# Replacements in a minibinder against a putative quinol monooxygenase

The target was a putative quinol monooxygenase from Kiloniellaceae.

Target sequence: MLWISAGIEVQDHAEIERARTELEKLVAATQHEPDCFKFEILQNIEKPQCFTLWECWADADALKAHFETTHTKAYLALGLTEVNYIERLESCAGGAMEQAA

Starting binder sequence: QQQSSSSAALALRAKYRAKLQSAKSTFKAAKARYERSKANGDGGVGDDAVEYKKALKVYKQARTEYFVLLQLGFDDEEDLLRFLQQ

Here is the predicted structure of the unmutated complex.
């Protein structure tokens, strides 16, 4: 399993509400991807322009497929957010033996 | 002779981070010039408006390129560009 922790930031504060709405649509559409185990958008309480993407994918190919979807491409084309950081992570507890559904 | 994947990946990330920083700086300057022109009654159709929209487009594309690069962990620019073209 591949885990992603990514910080993204809305650059124009007037677009924060729009970005939240578009990110919620991305989350909803991403739930239909068969190899997506987790895809959550979390908003920073003190810095509402900042969001955290918390994701779990079956493997790197599943994440690549996610970027090939229409819903992901549509979000990226809006250009609302800039990445602050991305961490590509694996489980410390050996949960990588868990089968994909 | 092949470089290590880590070295090639780091160099590619640095290149695209610099590209993004440059596009952001150009955009901020173009936006500031446009807002001053708009305040003086020249807004909407002047050269400053054209440059602002052009700089915004370049900046948005640079955001996407860097995000995709980091998420998917490309270490070869040709592979990244091929992916972005689909």
């Amino acid at each position: 399993m591949l885990w992603i922790s990514a910080g993204i930031e809305v650059q124009d504060h007037a677009e924060i509400e729009r970005a939240r709405t578009e990110l919620e649509k991305l989350v909803a559409a991403t739930q239909h991807e068969p190899d997506c185990f987790k895809f959550e958008i979390l908003q920073n309480i003190e810095k509402p322009q900042c969001f955290t993407l918390w994701e779990c994918w079956a493997d790197a190919d599943a994440l690549k497929a996610h970027f090939e979807t229409t819903h992901t491409k549509a979000y990226l084309a809006l250009g609302l957010t800039e990445v602050n950081y991305i961490e590509r992570l694996e489980s410390c507890a050996g949960g990588a033996m868990e089968q994909a559904a | 002779q092949q470089q290590s994947s880590s070295s090639a990946a780091l160099a590619l990330r640095a290149k695209y981070r610099a590209k993004l920083q440059s596009a952001k700086s150009t955009f901020k300057a173009a936006k500031a010039r446009y807002e001053r022109s708009k305040a003086n009654g020249d807004g909407g159709v002047g050269d400053d408006a054209v440059e602002y929209k052009k700089a915004l487009k370049v900046y948005k594309q640079a955001r996407t390129e860097y995000f995709v690069l980091l998420q998917l962990g490309f270490d070869d620019e040709e592979d990244l560009l091929r992916f972005l073209q689909q």

All structures and binding effects described here were predicted from computer models, and none was measured.

## Alanine, arginine, lysine and glutamate in place of Leu20, Lys24, Arg63 and Phe83

The binder bearing these four replacements was predicted to fall far short of the starting design, which remained the incumbent. Originally, binder Leu20 had packed against target Glu82, while Lys24 and Arg63 formed salt bridges to it. Binder Phe83 had rested on target Lys64, Phe67 and Glu68. The mutant could not be placed reliably on the target, so its contacts were unknown, and no single replacement could be blamed.

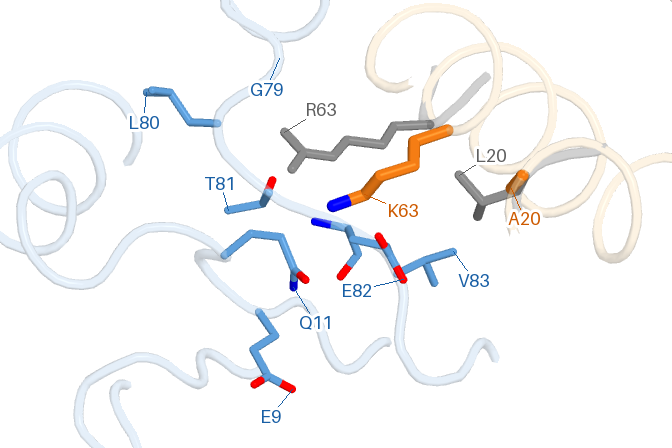
Lysine in place of Arg63 and alanine in place of Leu20 are laid onto the earlier pose, with old side chains gray, new ones orange and target residues, including Gln11 and Glu82, blue. Throughout, dashed lines are the polar contacts of just the one model drawn; the text follows the consensus of the predictions, so the two can differ.

## Methionine in place of Gln71

In silico, this mutant's affinity improved over the incumbent's, and the replacement was carried forward. Gln71, in the binder's second helix, had packed against target Phe67 and Ile86 and made a backbone hydrogen bond to target Arg88. Methionine kept all of these and also reached target Ile4. A flexible, nonpolar side chain probably suited this hydrophobic patch better than an amide, which is costly to strip of water.

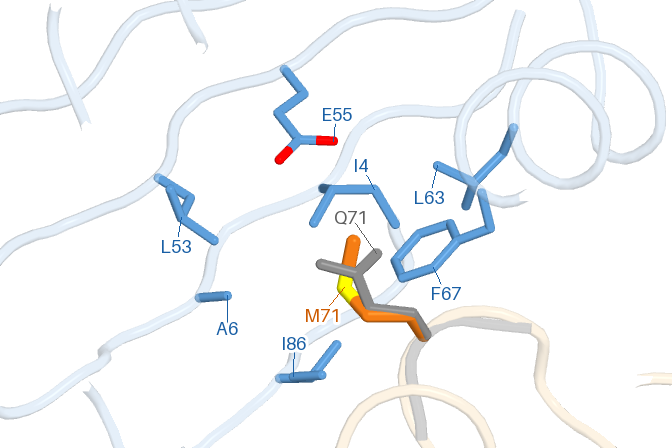
Methionine in place of Gln71 is shown with target residues including Ile4, Phe67 and Ile86.

## Isoleucine in place of Leu72

The modelled interaction suffered with isoleucine at position 72, and the incumbent stayed. Leu72, at the end of the binder's second helix, had lain against target Leu63, Lys64 and Phe67. Isoleucine gained a backbone hydrogen bond to target Arg88 but lost Leu63, and the salt bridge from binder Arg63 to target Glu82 also disappeared. Isoleucine branches closer to the backbone than leucine does, so shape may have mattered more than hydrophobicity.

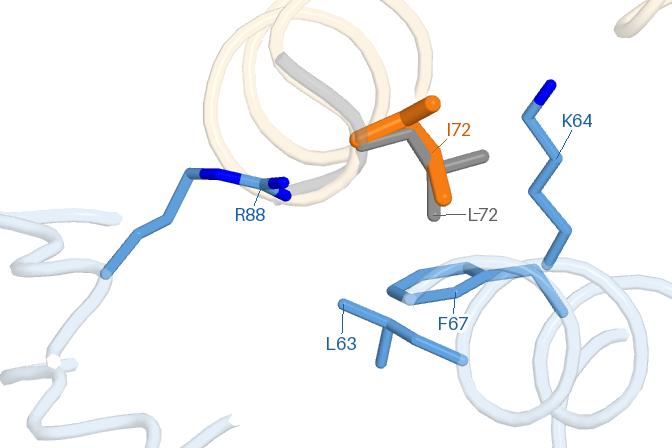
Isoleucine in place of Leu72 is shown with target Leu63, Lys64, Phe67 and Arg88.

## Leucine, alanine, aspartate and glycine in place of Gln21, Lys60, Phe67 and Leu70

With these replacements, predicted binding deteriorated sharply, and none was kept. The binder's Phe67 had nestled among target Leu53, Phe67, Leu76, Val83 and Ile86, of which aspartate retained only Phe67 and Val83. Binder Gly70 merely grazed target Ile86, Ala60 lost target Gly79, and Leu21 found no lasting partner. Putting a charge into a hydrophobic hollow was a plausible cause, although this mutant did not isolate it.

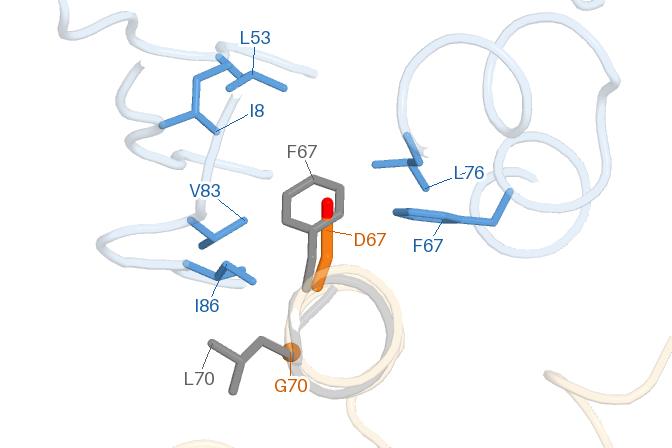
Aspartate in place of Phe67 and glycine in place of Leu70 are shown with target residues including Phe67, Leu76, Val83 and Ile86.

## Arginine in place of Gly73

Arginine at position 73 was expected to make binding neither stronger nor weaker, so the incumbent stood. Gly73, in a binder loop, had only brushed target Arg88. Arginine packed against that residue but brought like charges together, and the two effects may have cancelled. Binder Arg63 again lost its salt bridge to target Glu82, this time with no evident net cost.

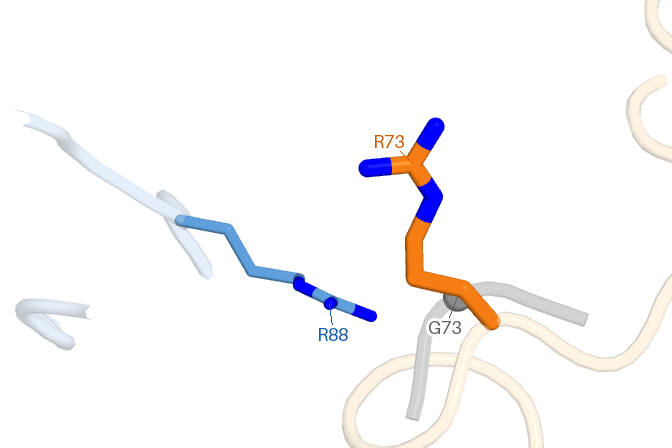
Arginine in place of Gly73 is shown with target Arg88.

## Alanine in place of Ser25

The binder bearing alanine at position 25 was predicted to perform like the incumbent and was not adopted. Neither side chain at this first-helix position made a lasting contact with the target, which probably explained the indifference. Elsewhere, binder Leu70 regained contact with target Val83.

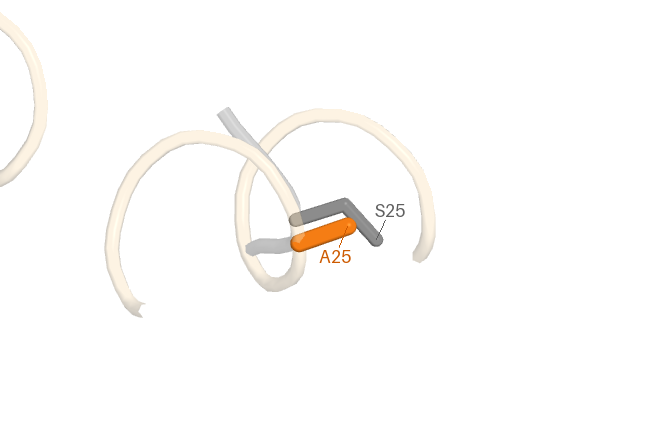
Alanine in place of Ser25 is shown with no target residue near enough to draw.

## Glycine, lysine, serine and methionine in place of Tyr59, Arg63, Leu72 and Phe83

This mutant's computed affinity declined steeply relative to the incumbent's, and it was discarded. Glycine erased the hydrogen bonds from binder Tyr59 to target Gln11 and Glu82. Binder Lys63 still bonded to the backbone of target Gly79 but made no salt bridge with Glu82. Binder Ser72 and Met83 both lost target Lys64, and Ser72 lost Leu63 too. Polar contacts and packing thinned together, so their shares of the damage could not be separated.

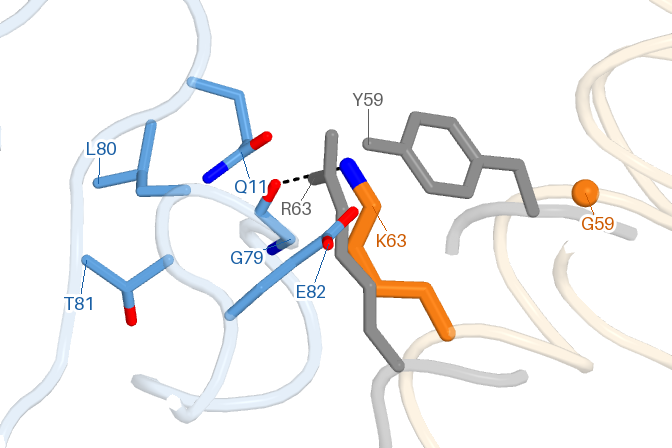
Lysine in place of Arg63 and glycine in place of Tyr59 are shown with target residues including Gln11, Gly79 and Glu82.

## Tyrosine in place of Phe83

The predicted interaction suffered greatly with tyrosine at position 83, so phenylalanine stayed. From the binder's third helix, Phe83 had covered target Lys64, Phe67 and Glu68. Tyrosine hydrogen-bonded to the backbone of target Phe67 but packed against that residue alone. Binder Leu72 also lost target Lys64, and binder Arg63 lost its salt bridge. Accommodating the hydroxyl may have displaced the ring, costing more in packing than the hydrogen bond repaid.

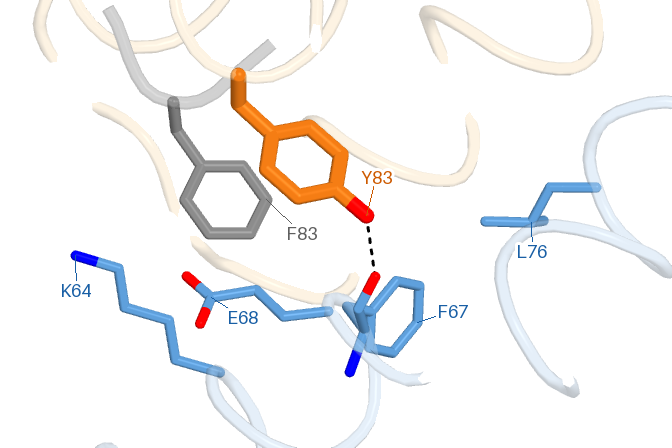
Tyrosine in place of Phe83 is shown with target Lys64, Phe67, Glu68 and Leu76.

## Asparagine in place of Lys24

With asparagine at position 24, modelled binding deteriorated, and the incumbent was retained. Lys24 had reached from the binder's first helix to form a hydrogen bond with target Gln11 and a salt bridge with Glu82. Asparagine held neither, probably because it lacked both the length and the positive charge.

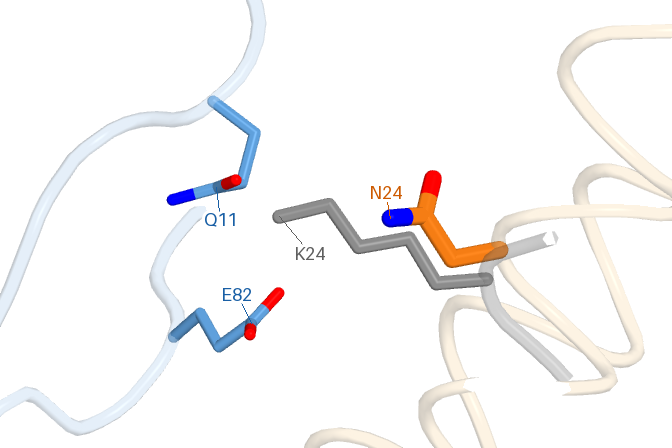
Asparagine in place of Lys24 is shown with target Gln11 and Glu82.

## Methionine in place of Leu70

The predicted effect of methionine at position 70 was weaker binding, and leucine was kept. Both side chains packed against target Ile86 from the binder's second helix, so the local contacts did not explain the result. Binder Arg63 lost its salt bridge to target Glu82, but that had also happened in a mutant that matched the incumbent.

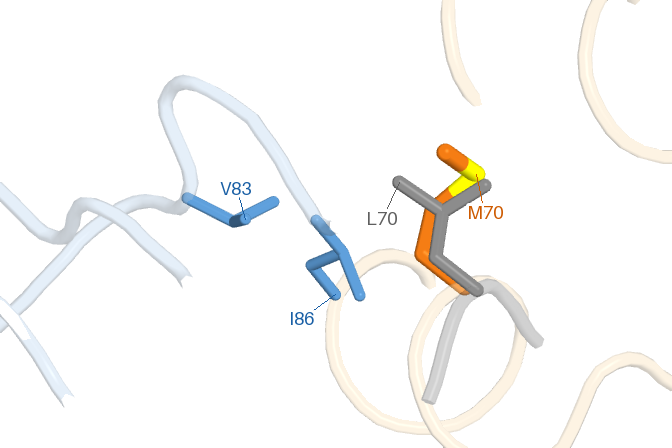
Methionine in place of Leu70 is shown with target Val83 and Ile86.

## Glutamate in place of Gly73

The binder bearing glutamate at position 73 outperformed the incumbent in the predictions and took its place. Where glycine had scarcely met target Arg88, glutamate packed against it and formed a salt bridge. Arginine had also packed there without benefit, which suggested that the complementary charge mattered.

Other contacts shifted too. Binder Lys60 gained a salt bridge to target Glu15, and binder Leu70 and Gln86 gained backbone hydrogen bonds to target Arg88 and Lys73, respectively. Binder Lys24 and Arg63 lost their salt bridges to target Glu82, and Lys24 its bond to target Gln11.

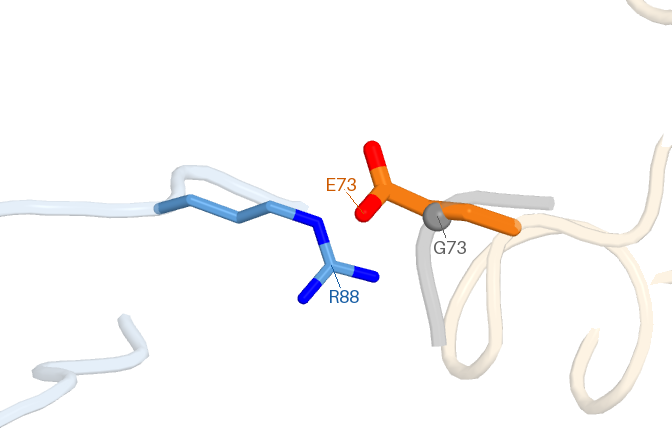
Glutamate in place of Gly73 is shown with target Arg88.

## Asparagine, tyrosine, leucine and serine in place of Tyr59, Phe67, Glu73 and Phe83

In silico, this mutant's affinity fell far below the incumbent's, and it was dropped. The replacements altered the binder residues that had bonded to target Gln11 and Glu82, packed against target Phe67 and its neighbours, and paired with target Arg88. No trustworthy model of the complex emerged, leaving the contribution of each replacement unresolved.

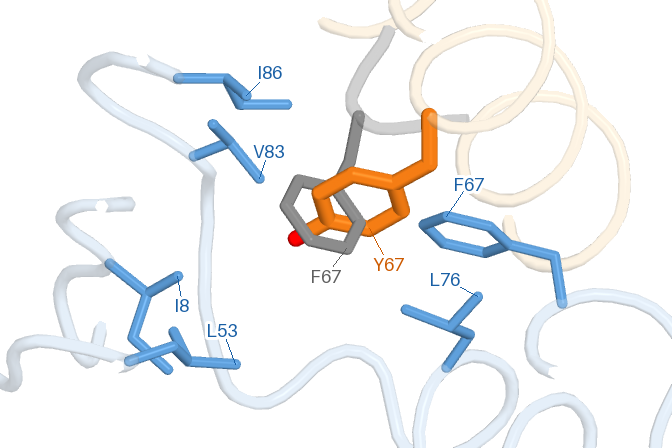
Tyrosine in place of binder Phe67 is shown with target residues including Phe67, Leu76 and Val83.

## Lysine in place of Leu70

The computed interaction suffered with lysine at position 70, and the incumbent stayed. Binder Leu70 had packed against target Ile86 and made a backbone hydrogen bond to Arg88, whereas lysine only skimmed Ile86. A charged side chain was probably a poor partner for that nonpolar surface. Since methionine had also fallen short, leucine's branched shape may have counted as well.

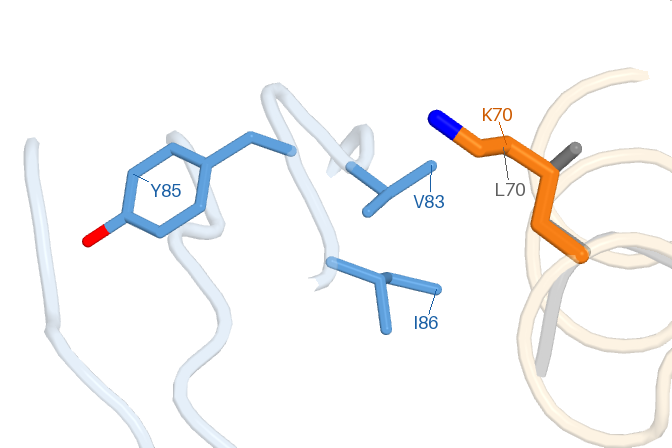
Lysine in place of Leu70 is shown with target Val83, Tyr85 and Ile86.

## Alanine, arginine, methionine and arginine in place of Ser37, Lys53, Arg63 and Tyr66

With these replacements, predicted binding improved over the incumbent, and all four were carried forward. Binder positions 37 and 53 had no lasting target contact before or after. Binder Met63 packed against target Gly79 and Glu82, giving up arginine's contact with Gln11 and its hydrogen bond to the Gly79 backbone. Binder Arg66 bonded to the backbone of target Val83, where tyrosine had simply packed.

Meanwhile, binder Lys24 recovered its bonds to target Gln11 and Glu82, and binder Lys60 traded its salt bridge for packing against target Leu78. Binder Leu70 and Met71 lost target Ile86 and Ile4, respectively. The gain could be credited only to the set.

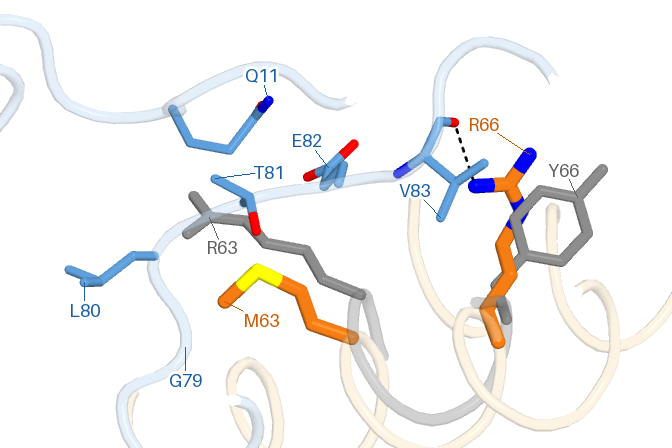
Methionine in place of Arg63 and arginine in place of Tyr66 are shown with target residues including Gly79, Glu82 and Val83.

## Aspartate in place of Lys24

The expected effect of aspartate at position 24 was much weaker binding, so lysine stayed. The bonds from this position to target Gln11 and Glu82 vanished. Binder Phe27 and Lys31 now met Glu82 while Leu20 left it, and the distant binder Gln86 lost its bonds to target Glu68 and Lys73, suggesting a shifted pose. Repulsion from Glu82 could explain why aspartate cost more than neutral asparagine had.

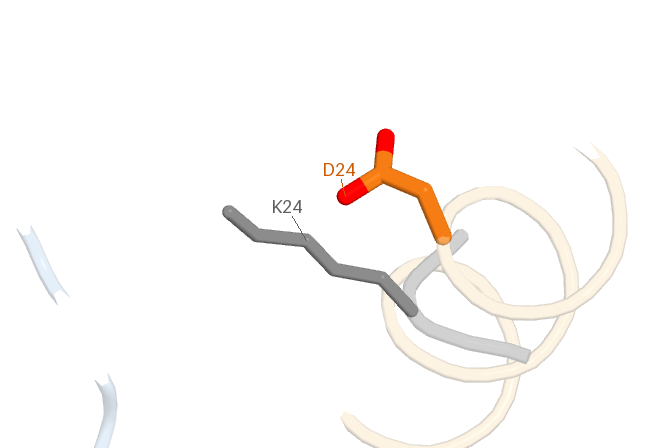
Aspartate in place of Lys24 is shown with the old binder laid onto the new pose and no target residue near enough to draw.

## Tyrosine in place of Leu20

The binder bearing tyrosine at position 20 was predicted to underperform the incumbent and was not kept. From the first helix, tyrosine preserved leucine's packing against target Glu82 and added a hydrogen bond to target Gln11. However, Glu82 lost its salt bridge with binder Lys24, its hydrogen bond with Tyr59 and its packing with Met63. The larger ring may have crowded these neighbours.

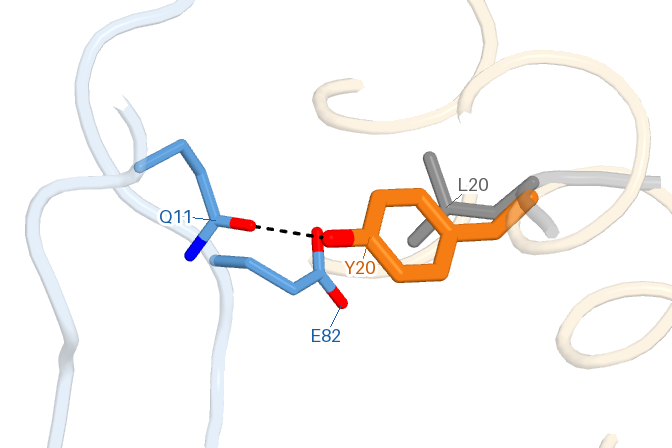
Tyrosine in place of Leu20 is shown with target Gln11 and Glu82.

## The final design

The best design combined methionine in place of Gln71 and glutamate in place of Gly73 with the jointly introduced Ala37, Arg53, Met63 and Arg66. It was predicted to bind far better than the starting design, through a confidently modelled interface.

Final binder sequence: QQQSSSSAALALRAKYRAKLQSAKSTFKAAKARYERAKANGDGGVGDDAVEYRKALKVYKQAMTERFVLLMLEFDDEEDLLRFLQQ

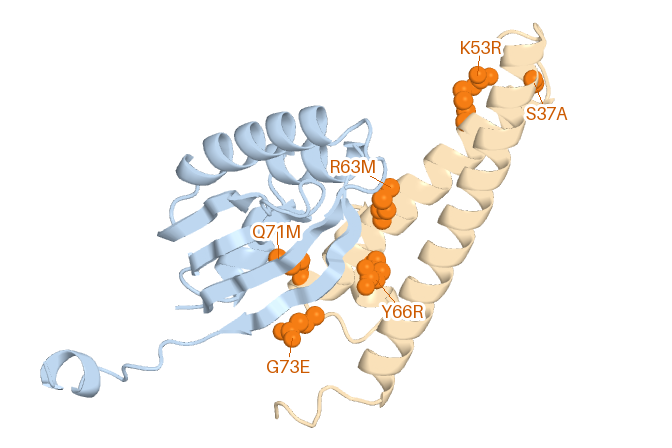
The whole final complex is shown with the target pale blue, the binder pale orange and the side chains that differ from the start as orange spheres.

## What the predictions favored

The predictions favored a closely fitted hydrophobic core around target Phe67, built from binder Phe67, Val68, Met71, Leu72 and Phe83. Methionine was preferred to glutamine at 71, leucine to isoleucine at 72, and phenylalanine, by a wide margin, to tyrosine at 83. At neighbouring position 70, leucine beat both methionine and lysine.

Around that core, they favored complementary charges: a long, positive side chain at binder position 24 for target Glu82 and nearby Gln11, and a negative one at 73 for target Arg88. Binder Leu20 and Tyr59 also held Glu82, whereas a charge at 63 was dispensable, at least alongside the accompanying replacements.

The predictions argued against a short or acidic residue at binder position 24, against replacing several core residues with polar ones, and against gaining a hydrogen bond at the expense of established contacts, as tyrosine did at both 20 and 83.